The site on archease from an Ignavibacteria bacterium poses a problem of mixed chemistry. Acidic side chains lie among aromatic rings and a few lysines, spread over helix, strand and loop. A binder has to cover the rings while replacing the water it strips from the polar groups around them.

Target sequence: MTYKFLDHTADIGIEVIAPDLKQAFIEAIFGLLELIFNKSFKEFDIKNGFEILEIESNDLESLFVDTLNEILFLIDSRKIIPLKPEIIVMSNNTLKLKYNPMNFDYSKFPVQLYVKAVTYHQLEINQSNELTTIKFYLDI

Starting minibinder, 64 residues: MRELRRRLSALNERQKEVYREANAAERENGAIPEELQEALEVLSDQLDEVREAGSEEARREARQ

The predicted pose of the binder on its target:
């Protein structure tokens, strides 16, 4: 599974490729974090407990956008980076995301790109028998 | 914090409604109409306000 950043014309996009929907959502979170901080958090962890974020939405597209905008809220509002993200329950319109919250400040983890929102602009979620791909764009 | 997350969810739903039209117009005509661009800018500003309010509330809680 992997992600890549799309060509810049007016907006910044991320394309995610993973074996299934859970892993695609997780890859999208890592891609978003890497875009914001210019640093991969895949190997980071912290040993002081965990939090669970519960999200209920009307459909799969809303679930994705709501989840990633909650990640932005954690970063911007609570000043935490959600390490070791894991989806422990998922359907097409609900999920529970477990993560290990790491408090940070901008002097130690400078923001390289300010993201205003994860958007529905040209949002694509495609599931095949063997792959899930997600292409999404950010408001900068 | 619960109220701010509720407002975030409501703003995301409004974003979905506007982008449904904007995406269709962009595919048909190559551009998002000015009226929809203005609506998206308002939503973008409102999302920033929610996150700033959350940052302020988190700082208040940390001071207890």
């Amino acid at each position: 599974m992997t992600y890549k950043f799309l060509d810049h014309t007016a907006d910044i996009g991320i394309e995610v490729i993973a074996p299934d929907l859970k892993q695609a959502f997780i890859e999208a979170i890592f891609g978003l974090l890497e875009l914001i901080f210019n640093k991969s958090f895949k190997e980071f962890d912290i040993k002081n407990g965990f939090e669970i974020l519960e999200i209920e939405s009307n459909d799969l597209e809303s679930l994705f956008v709501d989840t990633l905008n909650e990640i932005l809220f954690l970063i911007d509002s609570r000043k935490i980076i959600p390490l070791k993200p894991e989806i422990i329950v998922m359907s097409n319109n609900t999920l529970k995301l477990k993560y290990n919250p790491m408090n940070f400040d901008y002097s130690k983890f400078p923001v390289q790109l300010y993201v205003k929102a994860v958007t529905y602009h040209q949002l694509e979620i495609n599931q095949s028998n063997e792959l899930t791909t997600i292409k999404f764009y950010l408001d900068i | 914090m619960r109220e701010l997350r509720r407002r975030l969810s409501a703003l995301n739903e409004r974003q979905k409604e506007v982008y449904r039209e904007a995406n269709a117009a962009e595919r048909e005509n190559g551009a998002i109409p000015e009226e929809l661009q203005e609506a998206l800018e308002v939503l973008s500003d409102q999302l920033d306000e929610v996150r700033e309010a959350g940052s302020e509330e988190a700082r208040r809680e940390a001071r207890q």

Every structure and every effect on binding described here is computed by a predictive model, and none is measured.

At the start, the binder's first helix runs from target F73, past E70 and D66, to D59 and the loop spanning T119 to Q122. Its second helix meets target D76, Y114, K116 and D139. Each mutant is built on the current lead and compared with it, and mutations always refer to the binder.

## Mutant 1: positions 8 and 15

With L8->N and Q15->Y, the predicted grip on the target loosens sharply. The model cannot place this mutant reliably, so only the old contacts offer clues. In the first helix, binder L8 rests against target F73, while binder Q15 lies along target T119 and Y120 and hydrogen bonds to the Y120 backbone. Asparagine is a polar substitute for a greasy contact, and tyrosine may be too bulky for the glutamine's place. Either could be responsible, and neither is kept.

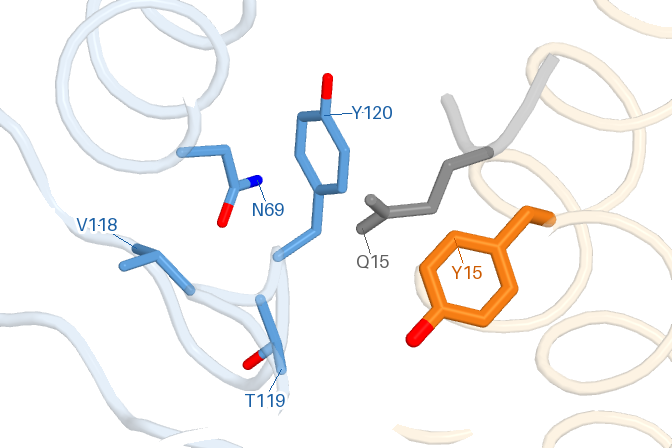
Q15->Y beside target N69, V118, T119 and Y120, with the old side chain gray, the new one orange and target residues blue, as in all close-ups. In every panel, a dashed line is a polar contact in that particular model; the text goes by what most predictions agree on, which may be fewer bonds.

## Mutant 2: positions 5 and 12

The model says R5->D and N12->S together strengthen the interface. Binder R5 gives up a salt bridge to target E70, and the aspartate finds no lasting partner. Binder N12 loses its hydrogen bonds to target D66 and N69, leaving a serine that just grazes D66 and Y120. Binder M1, L4 and L8 all leave target F73, while binder S55 gains a hydrogen bond to target S77.

These changes are mostly losses and do not explain the gain, though they suggest that the binder settles differently. Both mutations enter the current lead, their separate effects unknown.

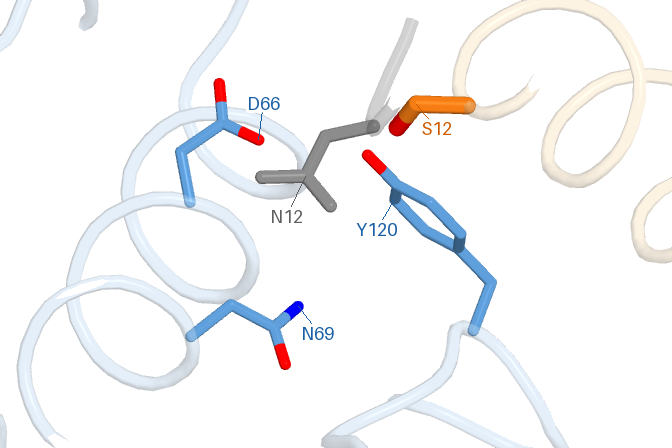
N12->S with target D66, N69 and Y120.

## Mutant 3: position 55

As a result of S55->K, predicted affinity increases. Binder S55, in the second helix, reaches only target S77. Lysine trades that hydrogen bond for a salt bridge to target D76 and lies against F73, D76 and S77. Binder R59 also gains a hydrogen bond to the target's D76 backbone. Lysine plausibly suits this spot because its hydrocarbon stem can cover a ring while its charged tip pairs with the neighboring acid. K55 is carried forward.

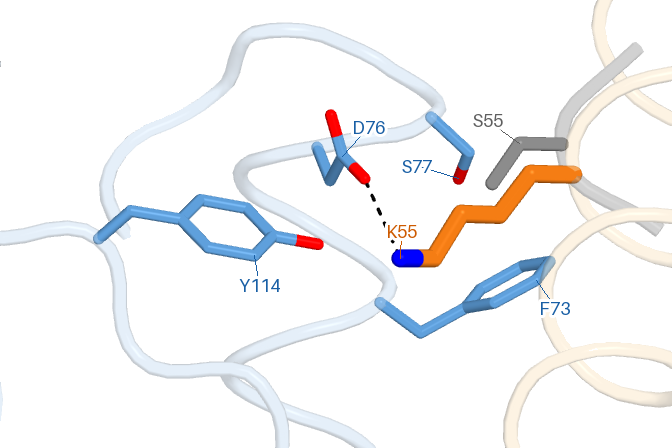
S55->K with target F73, D76, S77 and Y114.

## Mutant 4: position 54

For G54->M, predicted affinity improves over the current lead. Both glycine and methionine make only glancing contact with target F73, so the contacts leave the gain unexplained. Glycine is a poor helix former, and methionine may steady the binder's second helix while offering a flexible, nonpolar side chain near the ring. M54 joins the current lead.

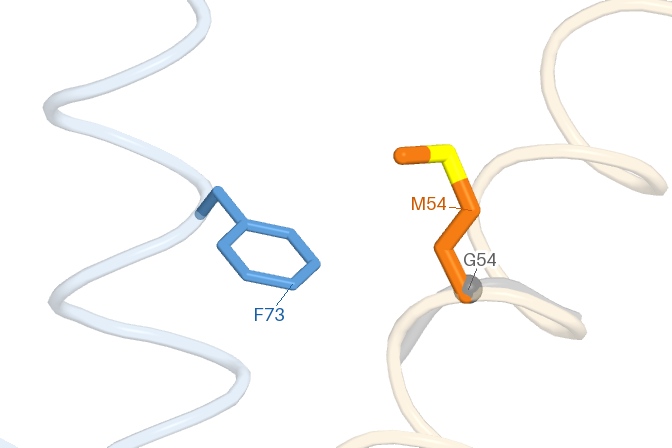
G54->M with target F73.

## Mutant 5: position 51

The complex bearing R51->Y is likely looser than that of the current lead. In the starting design, binder R51 reaches widely from the second helix, including a salt bridge to target D76, but by now it only brushes target N69 and A117. Tyrosine retains just the faint N69 contact. So small a change hardly accounts for the outcome, although losing a flexible cation near an acidic surface may matter. R51 stays.

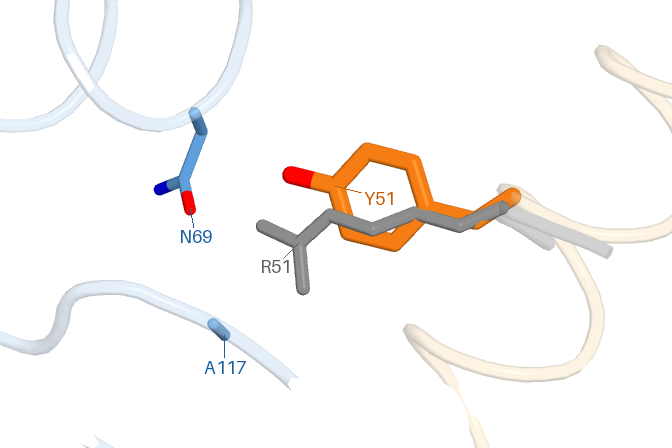
R51->Y with target N69 and A117.

## Mutant 6: position 13

The predicted grip of the E13->M mutant neither tightens nor loosens. Binder E13, in the first helix, hydrogen bonds to target N58, whereas methionine merely skims it. The bond appears dispensable, perhaps because water serves these polar groups about as well as they serve each other. The current lead keeps E13.

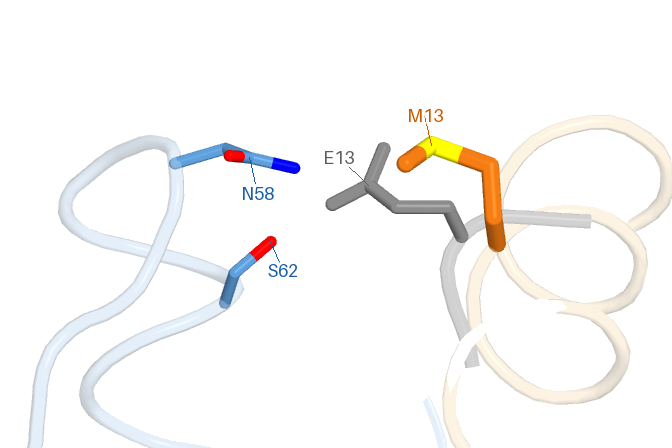
E13->M with target N58 and S62.

## Mutant 7: position 44

The model says S44->I weakens the interface. Binder S44, in the second helix, hydrogen bonds to D139 on a target strand. Isoleucine has no hydroxyl to offer and scarcely meets that acid. Binder D48 also slips off target K116, and a new contact between binder Q15 and target Y120 evidently does not compensate. A small hydrogen bond donor seems a better neighbor for this carboxylate than a branched hydrocarbon. S44 is retained.

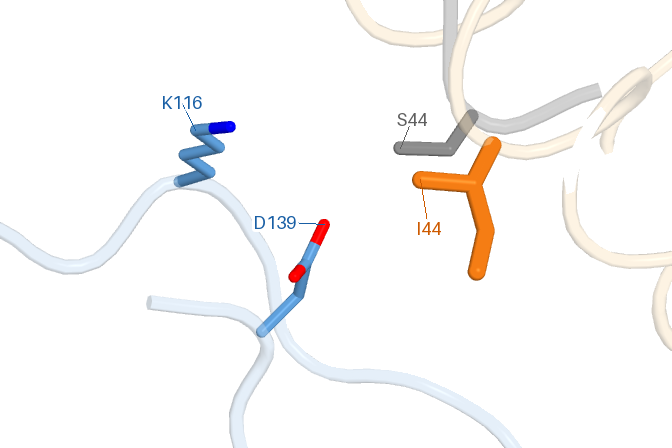
S44->I with target K116 and D139.

## Mutant 8: position 19

As a result of Y19->N, predicted affinity decreases steeply, and the model finds no dependable binding arrangement. In the current lead, binder Y19 extends from the first helix across target T119, Y120 and H121. Asparagine is much shorter and more polar, and presumably cannot cover that stretch of loop. Because this is the only mutation, it marks Y19 as a likely anchor. The tyrosine stays.

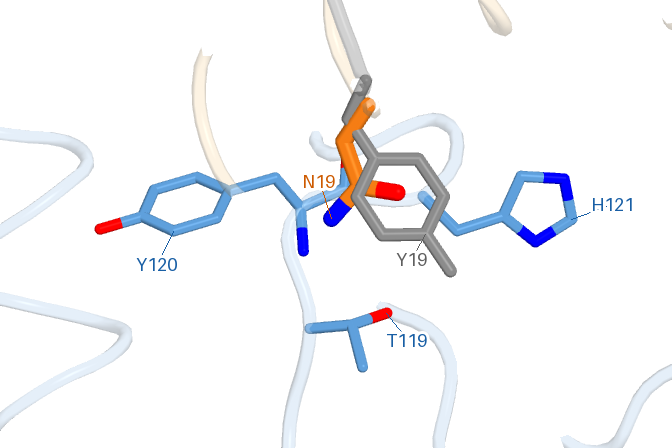
Y19->N, laid onto the earlier design's pose, with target T119, Y120 and H121.

## Mutant 9: position 16

For K16->Y, predicted affinity falls below that of the current lead. Binder K16, in the first helix, forms a salt bridge with target D59, hydrogen bonds to S62 and lies against Y120. Tyrosine spreads over target D59, E61, S62 and Y120 and hydrogen bonds to D59, but the salt bridge and the bond to S62 are gone. Elsewhere, binder N23 loses its backbone hydrogen bond to target Q122, and binder D48 leaves target K116.

Broader contact apparently cannot replace a well-placed ammonium group, and the ring may nudge the binder out of position. K16 remains.

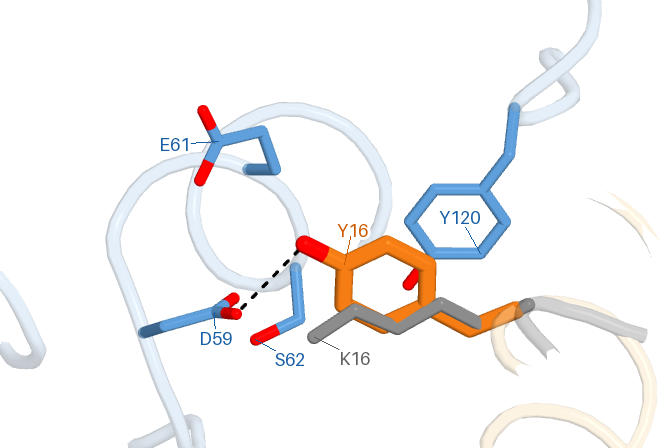
K16->Y with target D59, E61, S62 and Y120.

## Mutant 10: position 54

The complex bearing M54->R is likely no different in strength from that of the current lead. Where methionine grazes target F73, arginine lies against the ring and adds a salt bridge to target E70. Binder Q15 also picks up target Y120. The cost of desolvating and ordering the arginine may cancel these gains. Both residues are long and favor helices, which could be what sets them apart from glycine. M54 is kept.

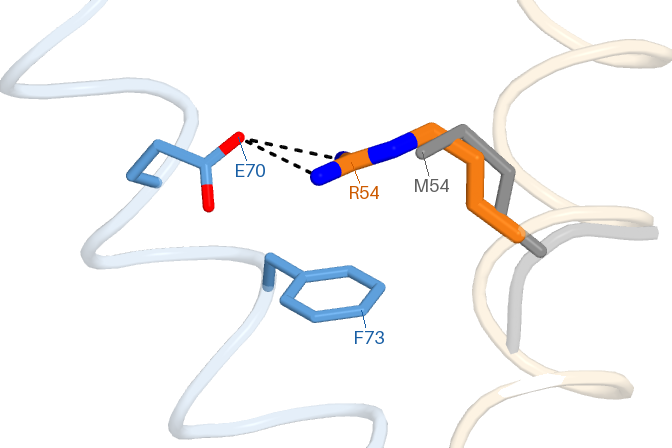
M54->R with target E70 and F73.

## Mutant 11: position 52

With E52->H, the predicted grip is essentially unchanged. Binder E52, in the second helix, sits close to the like charge of target D76. Histidine removes that pairing but makes no persistent contact of its own, and binder K55 comes away from target F73. The repulsion may be mild, or its relief may be offset by the lost packing. E52 stays.

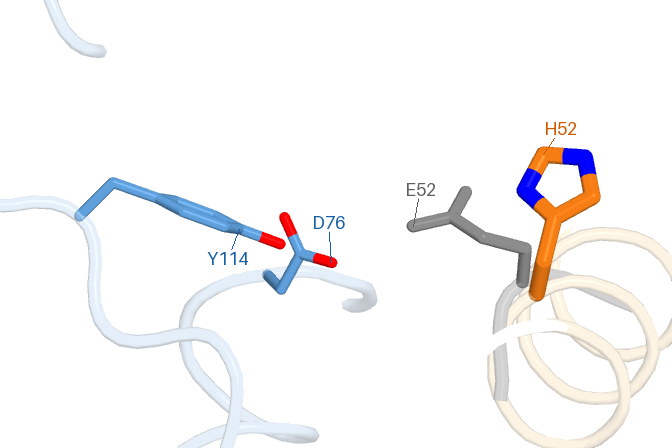
E52->H with target D76 and Y114.

## Mutant 12: positions 13 and 16

The model says E13->D and K16->R together weaken the interface. The shorter acid at binder position 13 loses the hydrogen bond to target N58. Arginine at position 16 forms salt bridges with target D59 and E61 and stays against Y120, but drops the hydrogen bond to S62. Binder K55 gains a bond to target Y114, while binder D48 loses its contact with target K116.

Since E13->M gives up the N58 bond without a predicted penalty, suspicion leans toward the arginine, which shares tyrosine's failure to bond to target S62. Neither mutation is tested alone, however, and neither is kept.

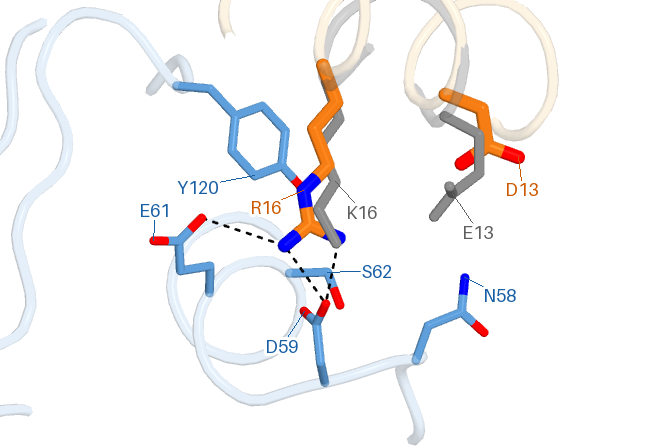
K16->R and E13->D with target N58, D59, E61, S62 and Y120.

## Mutant 13: positions 13 and 32

As a result of E13->Q and I32->V, predicted affinity decreases. Glutamine at binder position 13 keeps only a faint contact with target N58. In the binder's connecting loop, I32 just reaches target H121, and the smaller valine does not. Binder N23 also loses its packing against target H121 and its backbone bond to Q122, and binder E26 loses its hydrogen bond to H121.

Isoleucine may help brace this network, but the paired mutations leave that unproven. The current lead is unchanged.

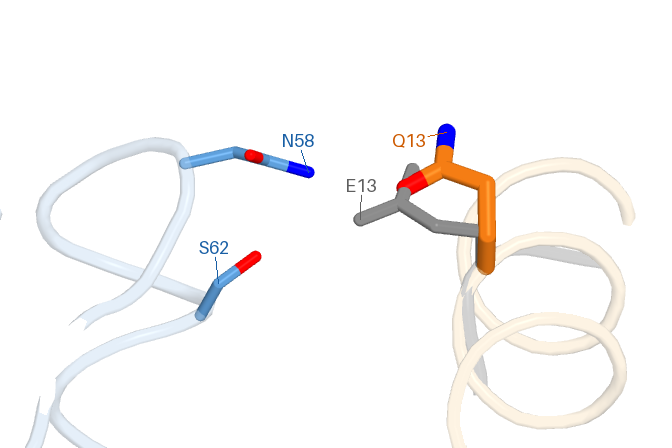
E13->Q with target N58 and S62.

## Mutant 14: positions 19 and 32

For Y19->M with I32->N, predicted affinity drops far below that of the current lead, and the model cannot settle on a trustworthy complex. Both positions face the same target loop, with binder Y19 covering T119 to H121 and binder I32 at the edge of H121. Methionine is nonpolar but lacks a flat ring, and asparagine makes position 32 polar. The result fits a need for an aromatic at position 19, although I32->N could contribute. Both mutations are discarded.

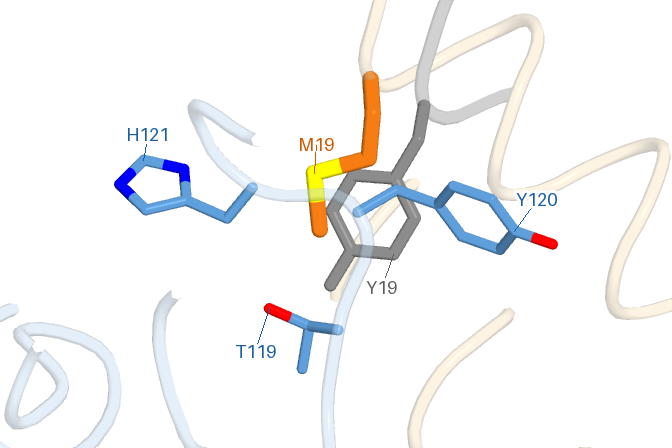
Y19->M with target T119, Y120 and H121.

## Mutant 15: positions 5 and 9

The complex bearing D5->R and S9->K is likely tighter than that of the current lead. Neither D5 nor S9, both in the binder's first helix, holds a lasting contact. Arginine restores the original salt bridge to target E70, and lysine lightly touches target E56, S57 and N58. Binder D48 also moves from simple packing to a salt bridge with target K116.

Added positive charge plausibly suits this acidic face, though the credit cannot be divided. The return of R5 also cautions against reading mutant 2 as a preference for aspartate. Both mutations are carried forward.

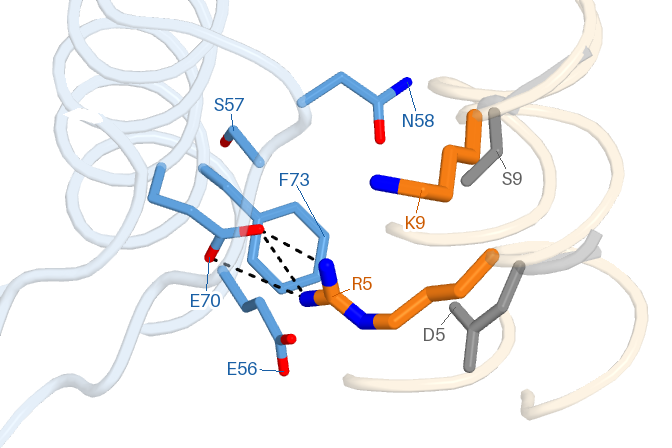
S9->K and D5->R with target E56, S57, N58, E70 and F73.

## Mutant 16: position 9

The predicted grip of the K9->R mutant neither tightens nor loosens. Arginine gives up the light contacts of binder K9 with target E56, S57 and N58 and establishes none of its own. Those contacts therefore seem to matter little, and any benefit here may come from the positive charge that both residues carry. K9 stays.

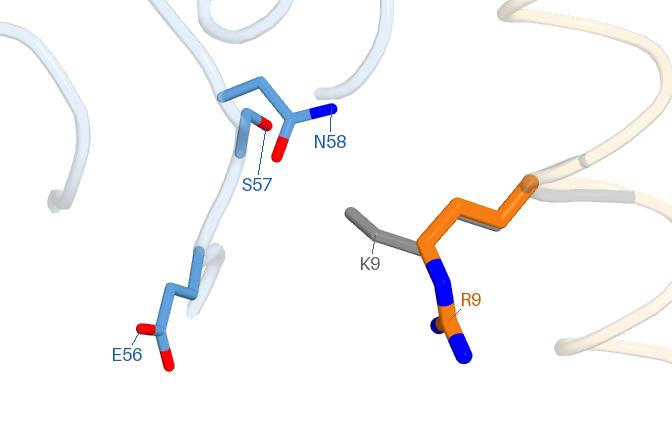
K9->R with target E56, S57 and N58.

## The resulting design

The best design overall is mutant 15, which differs from the start by S9->K, N12->S, G54->M and S55->K. Its predicted binding is far better than the starting design's, and its interface is modelled with confidence. In this complex, binder M54 and K55 both rest against target F73, and K55 hydrogen bonds to target Y114.

Final sequence: MRELRRRLKALSERQKEVYREANAAERENGAIPEELQEALEVLSDQLDEVREAMKEEARREARQ

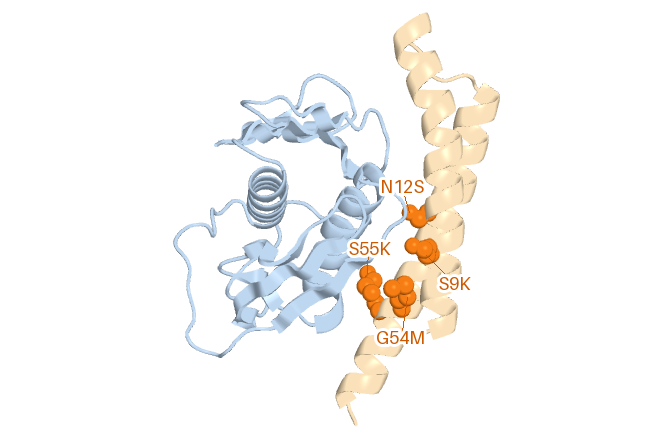
The whole final complex, with the target pale blue, the binder pale orange and side chains that differ from the start as orange spheres.

## What this target wants

The predictions favor a binder anchored on the target loop from T119 to Q122. Tyrosine at binder position 19 covers that loop, with Q15 alongside and N23 and E26 supplying hydrogen bonds. Lysine is preferred at binder position 16, where it meets target D59, S62 and Y120 together, and serine at position 44 suits target D139.

Around target F73 and D76, the predictions favor long side chains, with methionine or arginine at binder position 54 and lysine at 55. Arginine at binder position 5 pairs with target E70, and binder D48 pairs with target K116. Position 9 accepts either lysine or arginine, while 13 and 52 each tolerate a neutral replacement.

The predictions argue against removing the ring at binder position 19, placing tyrosine at 16 or 51, or setting a branched hydrocarbon against target D139. Positions 8, 15 and 32 call for caution, though they are changed only in pairs. Extra contacts alone do not reliably improve predicted binding, especially when those already made with the target loop are disturbed.